A binder for this site on a DUF3368 domain-containing protein from Clostridia has to cover a largely helical surface where aromatic and aliphatic side chains lie among charged ones. The problem is to shield the former from water without leaving the latter buried and unpaired. All structures and binding outcomes described here are computational predictions, not measurements.

The target sequence, possibly one domain of the protein, is: MKVIADTSMLIALSHLRQLDLVKKLWSKVFIPEMVYEEVLQGGSGGTGVQEVENAVKAGWLIVHKVQSNREVAFLTTVLGPGEAEVLVLGNELNANLLLIDEKKARRIAIQAGFEVLGVLGVINLAVSKNLIDRKEVPTIVDTLKNKGFRLGEGLVERFLKSLEIQ

The starting design, an 80-residue minibinder, is: SLIAELMKGMNPDQKLEFAVKLVLRRLRRNSGEETEERSVEAAIAIFTAIRQGKSRAELVEIILERFKEEIEEEDEELAQ

Backbone model:
């Protein structure tokens, strides 16, 4: 099973101090070079930089070069460059699952036949596999909101209800 | 059409690049929710066709058919 993550997924999980969830769930996860560069460039507050570098050195985050530059260039006119590379790399590697939260990228991926999980989807899966105690989920949601991740109020309520939390 | 004449001398890779750039240029001239939606639909159509193994020539046909209004607008502007 091949899984590819975008930039915002790595940053969100790093804020939660749960980047290793993707290792626990899928053993190894691929990221395109542009995603790695975006994490490094977004590191004014240092979020995710050290965690992602350590994961790459440990070998369970795999930085992979995209070959289909024309397809990336096309998608970059609609998506951010990291997201464009996630989609193209997904096609090149015949990936099963893309970890994406951005609305346009998710829609393109789903319509193109990929399975997609956002950060709440990853958390939900982790709870179902007993990697996270469901009682921690309200704190996780609060942390994401406080760090500026946009979580729709209705989406959050349905998510919490699905986990039988209040 | 002027666009059709310009494309006659191109190989399939050149036609694809030209058609994509043209459509995206036309879409970016308009702003708003409708333009964004149409851009996403363009990306879905093209990326899906790429995943299905469509040839460059088939991708060009998909673009020209899907975005014929944008192509016609460019033709009209070039004729001026």
């Amino acid at each position: 099973m091949k899984v590819i993550a975008d930039t915002s997924m790595l940053i969100a999980l790093s804020h939660l101090r749960q980047l290793d969830l993707v290792k626990k769930l899928w053993s190894k996860v691929f990221i395109p070079e542009m995603v790695y560069e975006e994490v490094l460039q977004g590191g004014s507050g240092g979020t995710g930089v050290q965690e992602v570098e350590n994961a790459v050195k440990a070998g369970w985050l795999i930085v992979h070069k995209v070959q289909s530059n024309r397809e990336v260039a096309f998608l970059t006119t609609v998506l951010g460059p990291g997201e464009a590379e996630v989609l193209v790399l997904g096609n090149e590697l015949n990936a099963n699952l893309l970890l994406i939260d951005e609305k346009k990228a998710r829609r393109i991926a789903i319509q193109a036949g990929f399975e997609v999980l956002g950060v709440l989807g990853v958390i939900n899966l982790a709870v179902s596999k007993n990697l996270i105690d469901r009682k921690e989920v309200p704190t996780i949601v609060d942390t994401l909101k406080n760090k500026g991740f946009r979580l729709g109020e209705g989406l959050v309520e349905r998510f919490l209800k699905s986990l039988e939390i209040q | 059409s002027l666009i059709a004449e310009l494309m006659k001398g191109m190989n399939p890779d050149q036609k694809l690049e030209f058609a994509v750039k043209l459509v995206l240029r036309r879409l970016r001239r308009n702003s708003g929710e409708e333009t964004e939606e149409r851009s996403v639909e363009a990306a879905i159509a093209i990326f899906t066709a790429i995943r299905q193994g469509k040839s460059r020539a088939e991708l060009v046909e998909i673009i020209l058919e899907r975005f014929k209004e944008e192509i016609e607008e460019e033709d009209e502007e070039l004729a001026q």

Binder helix 2 runs past target Arg70, Phe74 and Thr77. Helix 3 extends from target Lys104 and Arg107 to a hollow around Leu75, Ile108 and Phe114, which holds binder Phe47. Helix 4 pairs binder Arg56 with target Glu71. Each variant is made from the reference, the best design so far, and compared with it.

The first variant combines Glu17Asp, Val23Arg and Ile46Val, and comes out ahead in the prediction. Binder Glu17 has no stable partner, whereas the shorter Asp17 forms a salt bridge with target Arg70, joining binder Asp13. Arg23 reaches target Thr77, and Val46 preserves the contact with target Phe74. Binder Leu16, Leu27 and Ile63 also join the interface, although binder Arg51 loses its hydrogen bond to target Asn91. The credit cannot be divided, and all three substitutions pass into the new reference.

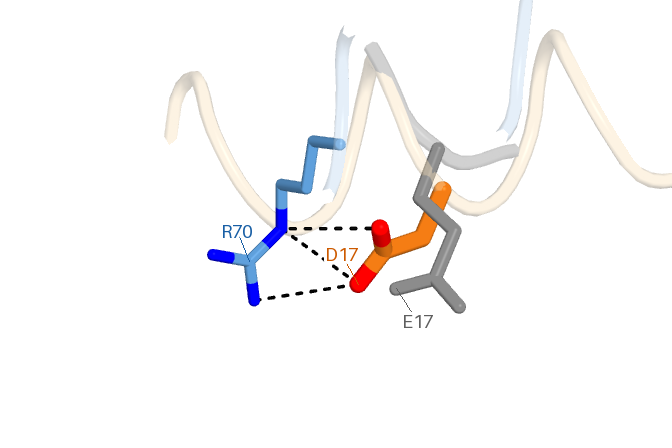
Glu17Asp beside target Arg70, with the old binder laid onto the new pose; old side chains are gray, new ones orange and target residues blue. Each close-up shows one of several predicted models, with close polar atoms joined by dashes; the text counts only contacts that most of the models share.

Asp17Glu together with Val20Ala scores below the reference. In this setting Glu17 keeps the salt bridge to target Arg70. On helix 2, however, Val20 touches both target Ala73 and Phe74, and alanine reaches only Phe74. Reduced nonpolar cover is a plausible cause, though the two changes are not separated.

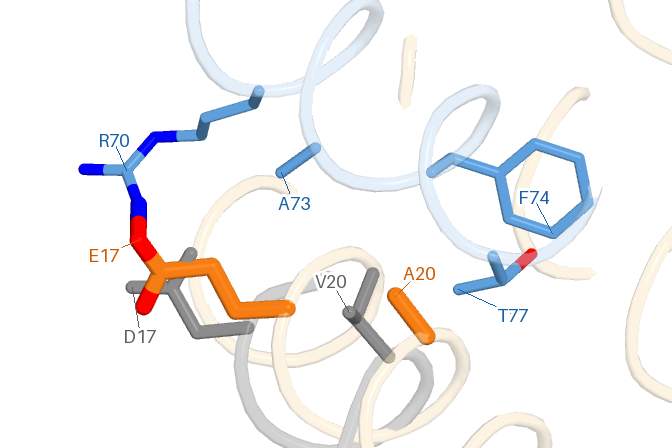
Val20Ala and Asp17Glu with target Arg70, Ala73, Phe74 and Thr77.

Ile63Leu, on helix 4, is predicted to impair binding. Both isomers touch target Phe74, and the only contact lost is between binder Arg23 and target Thr77. The contacts explain little, but the branching of isoleucine may suit this space better.

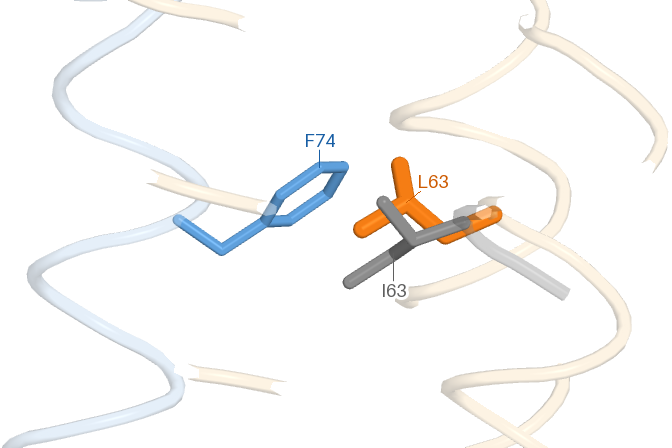
Ile63Leu next to target Phe74.

With Val20Glu alone, the modelled interaction gets weaker. Glutamate stays against target Phe74 but leaves Ala73, and binder Asp13 loses its salt bridge to target Arg70. Small gains by binder Phe47 and Arg51 do not compensate. A carboxylate is probably costly to strip of water beside an aromatic ring, and it may also disturb the neighbouring acids.

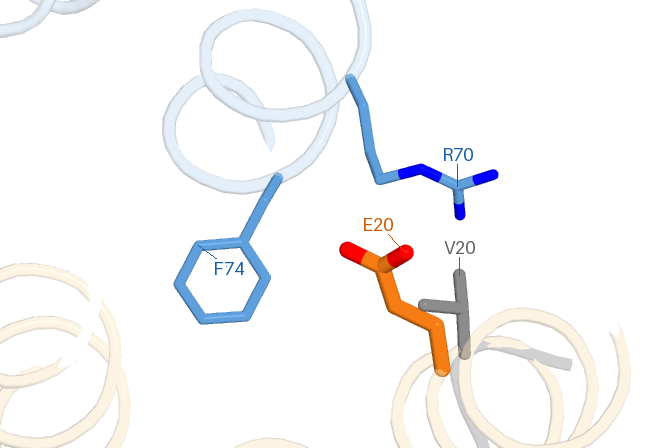
Val20Glu with target Arg70 and Phe74, the old binder laid onto the new pose.

A variant carrying Val46Ile, Thr48Leu and Ile50Asn, all on helix 3, falls far behind in the prediction. Ile46 still meets target Phe74, and Leu48 rests on target Ala112, which threonine only grazes. Asn50 adds a hydrogen bond to target Glu71, but the salt bridge from binder Arg56 to that glutamate disappears, as does the contact of binder Ala43 with target Ile108. Trading an ion pair and a nonpolar side chain for a neutral hydrogen bond may be a poor exchange, although no substitution is tested alone.

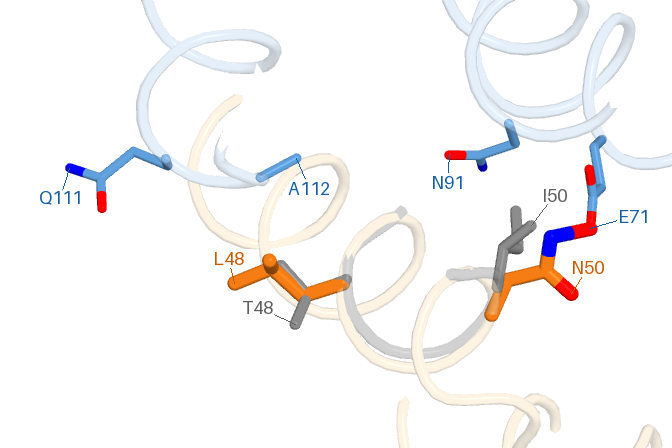
Ile50Asn and Thr48Leu with target Glu71, Asn91, Gln111 and Ala112.

Val20Ile scores about level with the reference, which therefore stands. Isoleucine covers target Ala73 and Phe74 just as valine does. The position appears to accept an extra carbon on a branched, nonpolar side chain without profiting from it.

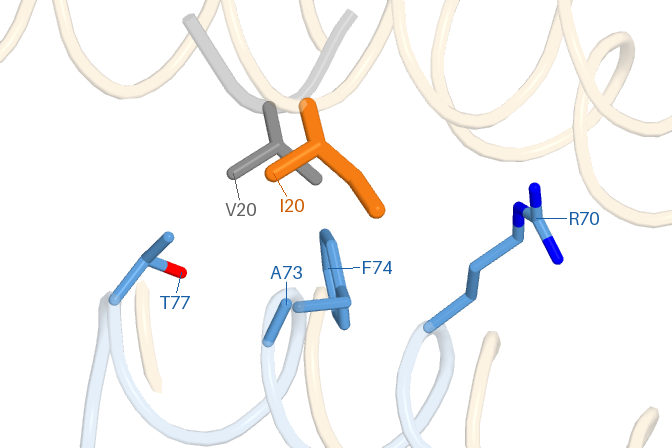
Val20Ile with target Arg70, Ala73, Phe74 and Thr77.

Leu24Thr, Arg56Gly and Ile63Trp together make the modelled interaction much weaker. Thr24, on helix 2, scarcely reaches target Thr77, which leucine covers. Glycine gives up the salt bridge to target Glu71 and the contact with Arg70, and it also tends to destabilize helices. Trp63 remains against target Phe74, but with much greater bulk. Any of these could contribute.

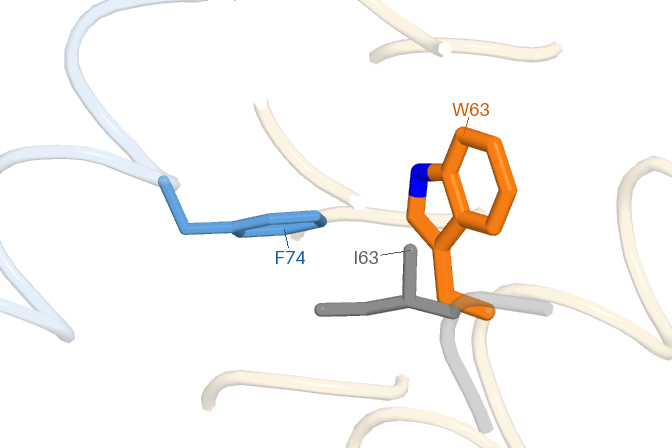
Ile63Trp next to target Phe74.

The pair Arg51Glu and Ile63Arg scores far below the reference. No reliable bound arrangement emerges, so only the old contacts can be read. Binder Arg51 lies along target Asn91, Ala112 and Phe114 and donates a hydrogen bond to the Ala112 backbone, which a glutamate carboxylate cannot do. Arg63 would bring a charge to where isoleucine meets target Phe74. Either change could account for the result.

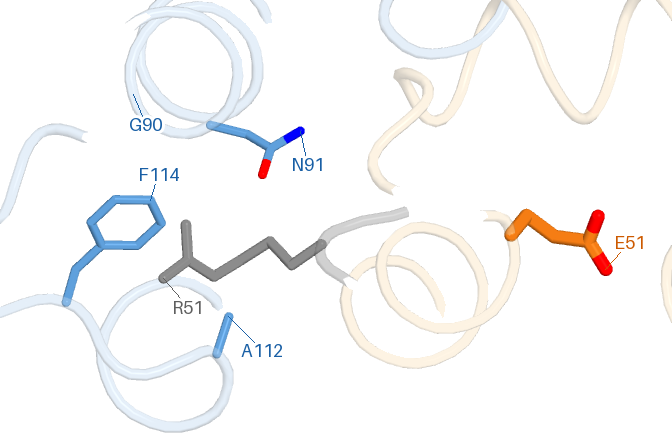
Arg51Glu with target Gly90, Asn91, Ala112 and Phe114, the variant laid onto the earlier design's pose.

Leu24His leaves predicted binding essentially unchanged and is not carried forward. The imidazole ring lies against target Thr77 as leucine does, which suggests that this position tolerates some polarity.

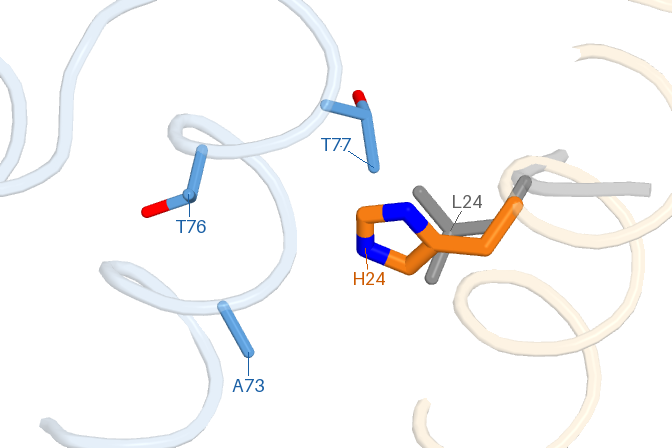
Leu24His with target Ala73, Thr76 and Thr77.

Leu24Asn with Ala45Thr is predicted to impair binding severely. Asn24 still touches target Thr77, and position 45, on helix 3, has no lasting target contact before or after. Elsewhere, binder Asp13 loses its salt bridge to target Arg70, and binder Arg23 and Ala43 lose contact with target Thr77 and Val78, respectively. Both new residues favor helices less than those they replace, so the effect may act through the binder's own structure.

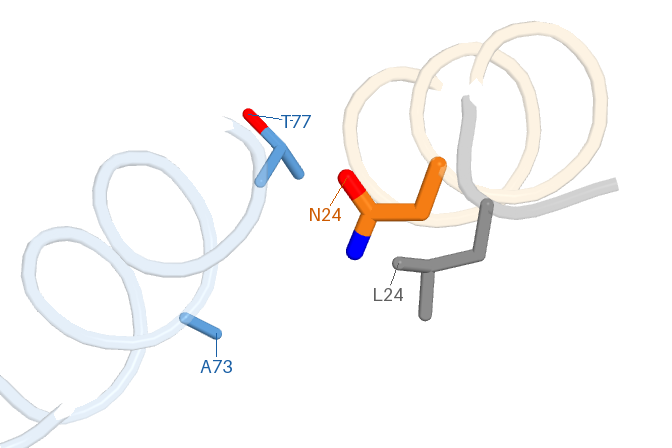
Leu24Asn with target Ala73 and Thr77.

Arg29Glu combined with Glu36Ile scores above the reference. Position 29, on helix 2, stays clear of the target, while Ile36, on helix 3, gives up a salt bridge to target Lys104 and only brushes it. Binder Arg23 and Ala43 each lose a contact too, so the contacts do not explain the gain. A more favorable charge distribution within the binder is one possibility. Both substitutions enter the reference.

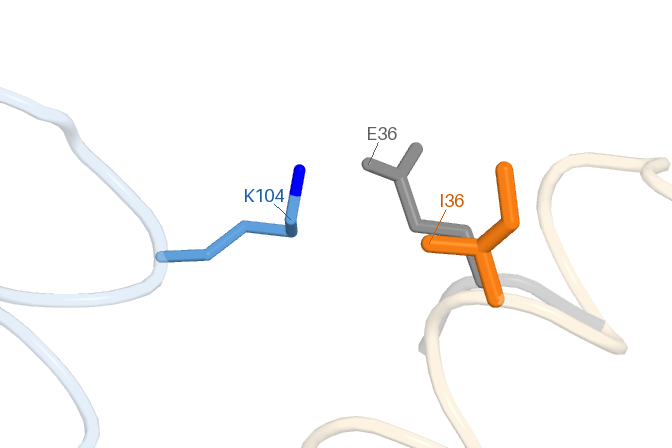
Glu36Ile next to target Lys104.

When Val20Ile is paired with Leu27Val, the design comes out behind in the prediction. Ile20 again keeps target Ala73 and Phe74, but the shorter Val27, further along helix 2, largely withdraws from target Thr77. New contacts from binder Arg23, Ser39 and Val40 do not offset the change. Since Val20Ile was neutral in the previous reference, Leu27Val is the likelier cause.

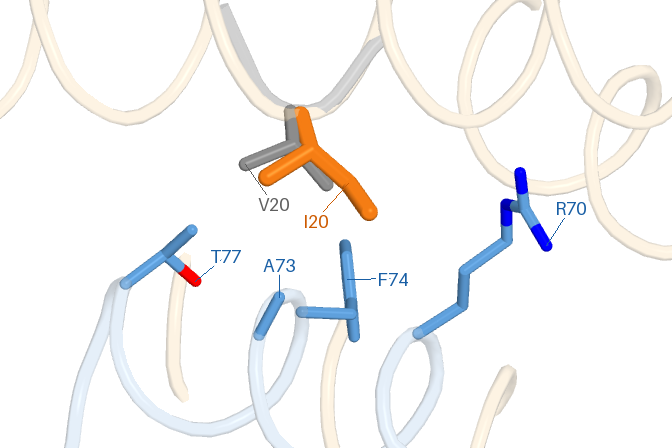
Val20Ile with target Arg70, Ala73, Phe74 and Thr77.

The modelled interaction weakens sharply with Asp13Asn, Asp17Asn and Ala42Gln. The amides resemble the aspartates in size but carry no charge, and both salt bridges to target Arg70 vanish. Position 42, on helix 3, remains marginal to target Phe74, while binder Ala43 and Phe47 lose target Ile108. Removing the negative charge around Arg70 is the most natural explanation, though Gln42 cannot be excluded.

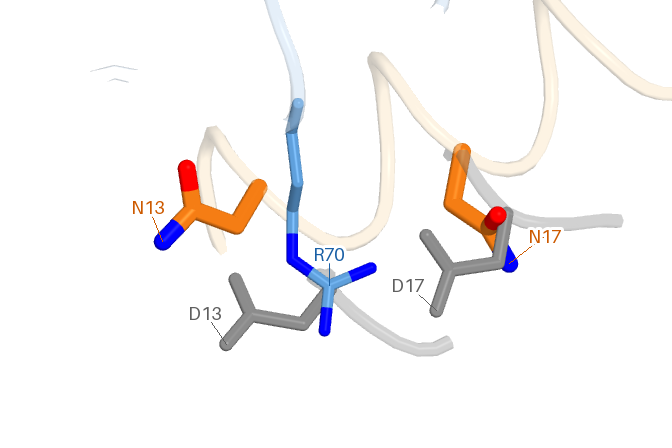
Asp13Asn and Asp17Asn beside target Arg70.

Val20Tyr, Phe47Val and Thr48Leu together score far below the reference. Tyr20 extends its reach to target Thr77, which binder Leu24 no longer touches, and Leu48 again meets target Ala112. Val47 retains target Leu75, Ile108 and Ala112 and makes a backbone hydrogen bond to Asn91, but it cannot reach Leu87 or Phe114 as the phenyl ring does. An underfilled hollow is a likely cost, although the other substitutions may share the blame.

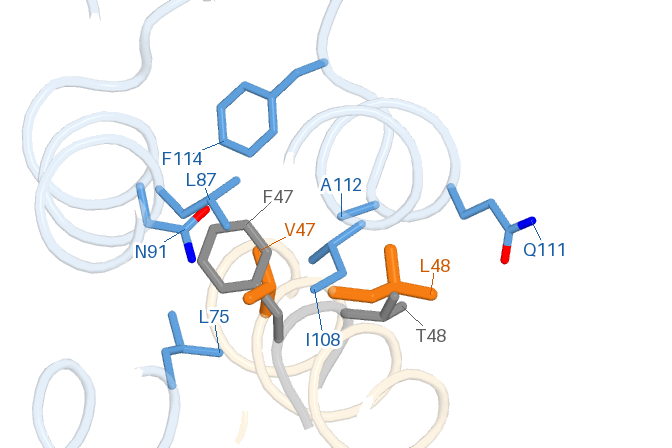
Phe47Val and Thr48Leu with target Leu75, Leu87, Asn91, Ile108, Gln111, Ala112 and Phe114.

Ala19Leu, on helix 2, is predicted to improve binding and is retained. Neither side chain makes a persistent contact with the target, so the interface offers no explanation. Leucine may fill space within the binder and steady the helix.

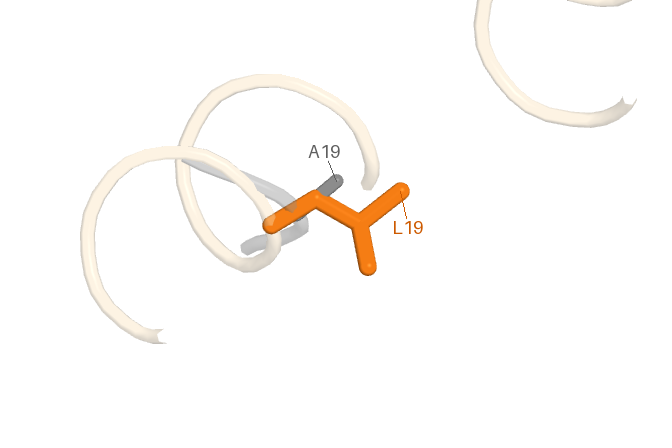
Ala19Leu, with no target residue near enough to be drawn.

This variant is the best overall and comes out far ahead of the starting design in the prediction, with a confidently modelled interface. It carries Glu17Asp, Ala19Leu, Val23Arg, Arg29Glu, Glu36Ile and Ile46Val.

Its sequence is: SLIAELMKGMNPDQKLDFLVKLRLRRLRENSGEETIERSVEAAIAVFTAIRQGKSRAELVEIILERFKEEIEEEDEELAQ

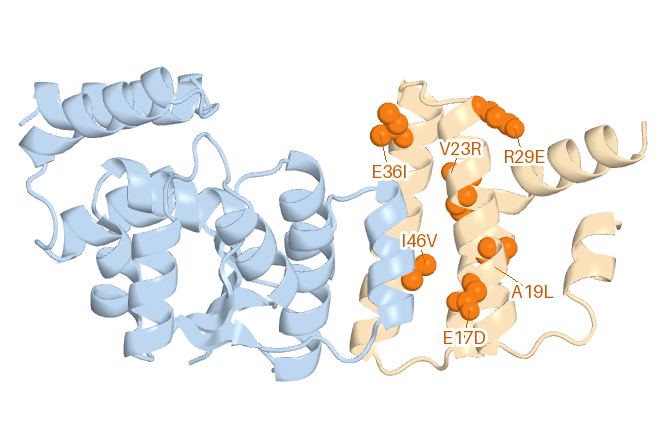
The whole final complex, with the target pale blue, the binder pale orange and the side chains that differ from the start as orange spheres.

For this target, the predictions favor a nonpolar centre with charged partners at its edges. In the centre, binder Phe47 fills the hollow by target Leu75, Leu87, Ile108 and Phe114. Target Phe74 is best surrounded by branched aliphatic side chains, namely valine or isoleucine at binder position 20, Val46 and Ile63. Target Thr77 is served by binder Leu27 and by leucine or histidine at 24. At the edges, the favored designs keep acids at binder positions 13 and 17 for target Arg70, Arg56 and Ile50 for Glu71, and Arg51 for the Ala112 backbone. Binder Glu37, Val40 and Ile44 line the helix bearing target Arg107 but remain untested, and the salt bridge to Lys104 appears dispensable.

The predictions argue against glutamate at binder position 20 and leucine at 63. Less directly, because the substitutions came in groups, they disfavor shrinking positions 20, 27 or 47, placing asparagine at 24 or 50, neutralizing the aspartates, and removing Arg51 or Arg56. Positions outside the interface, such as 19, also deserve attention, since they can raise predicted binding without touching the target.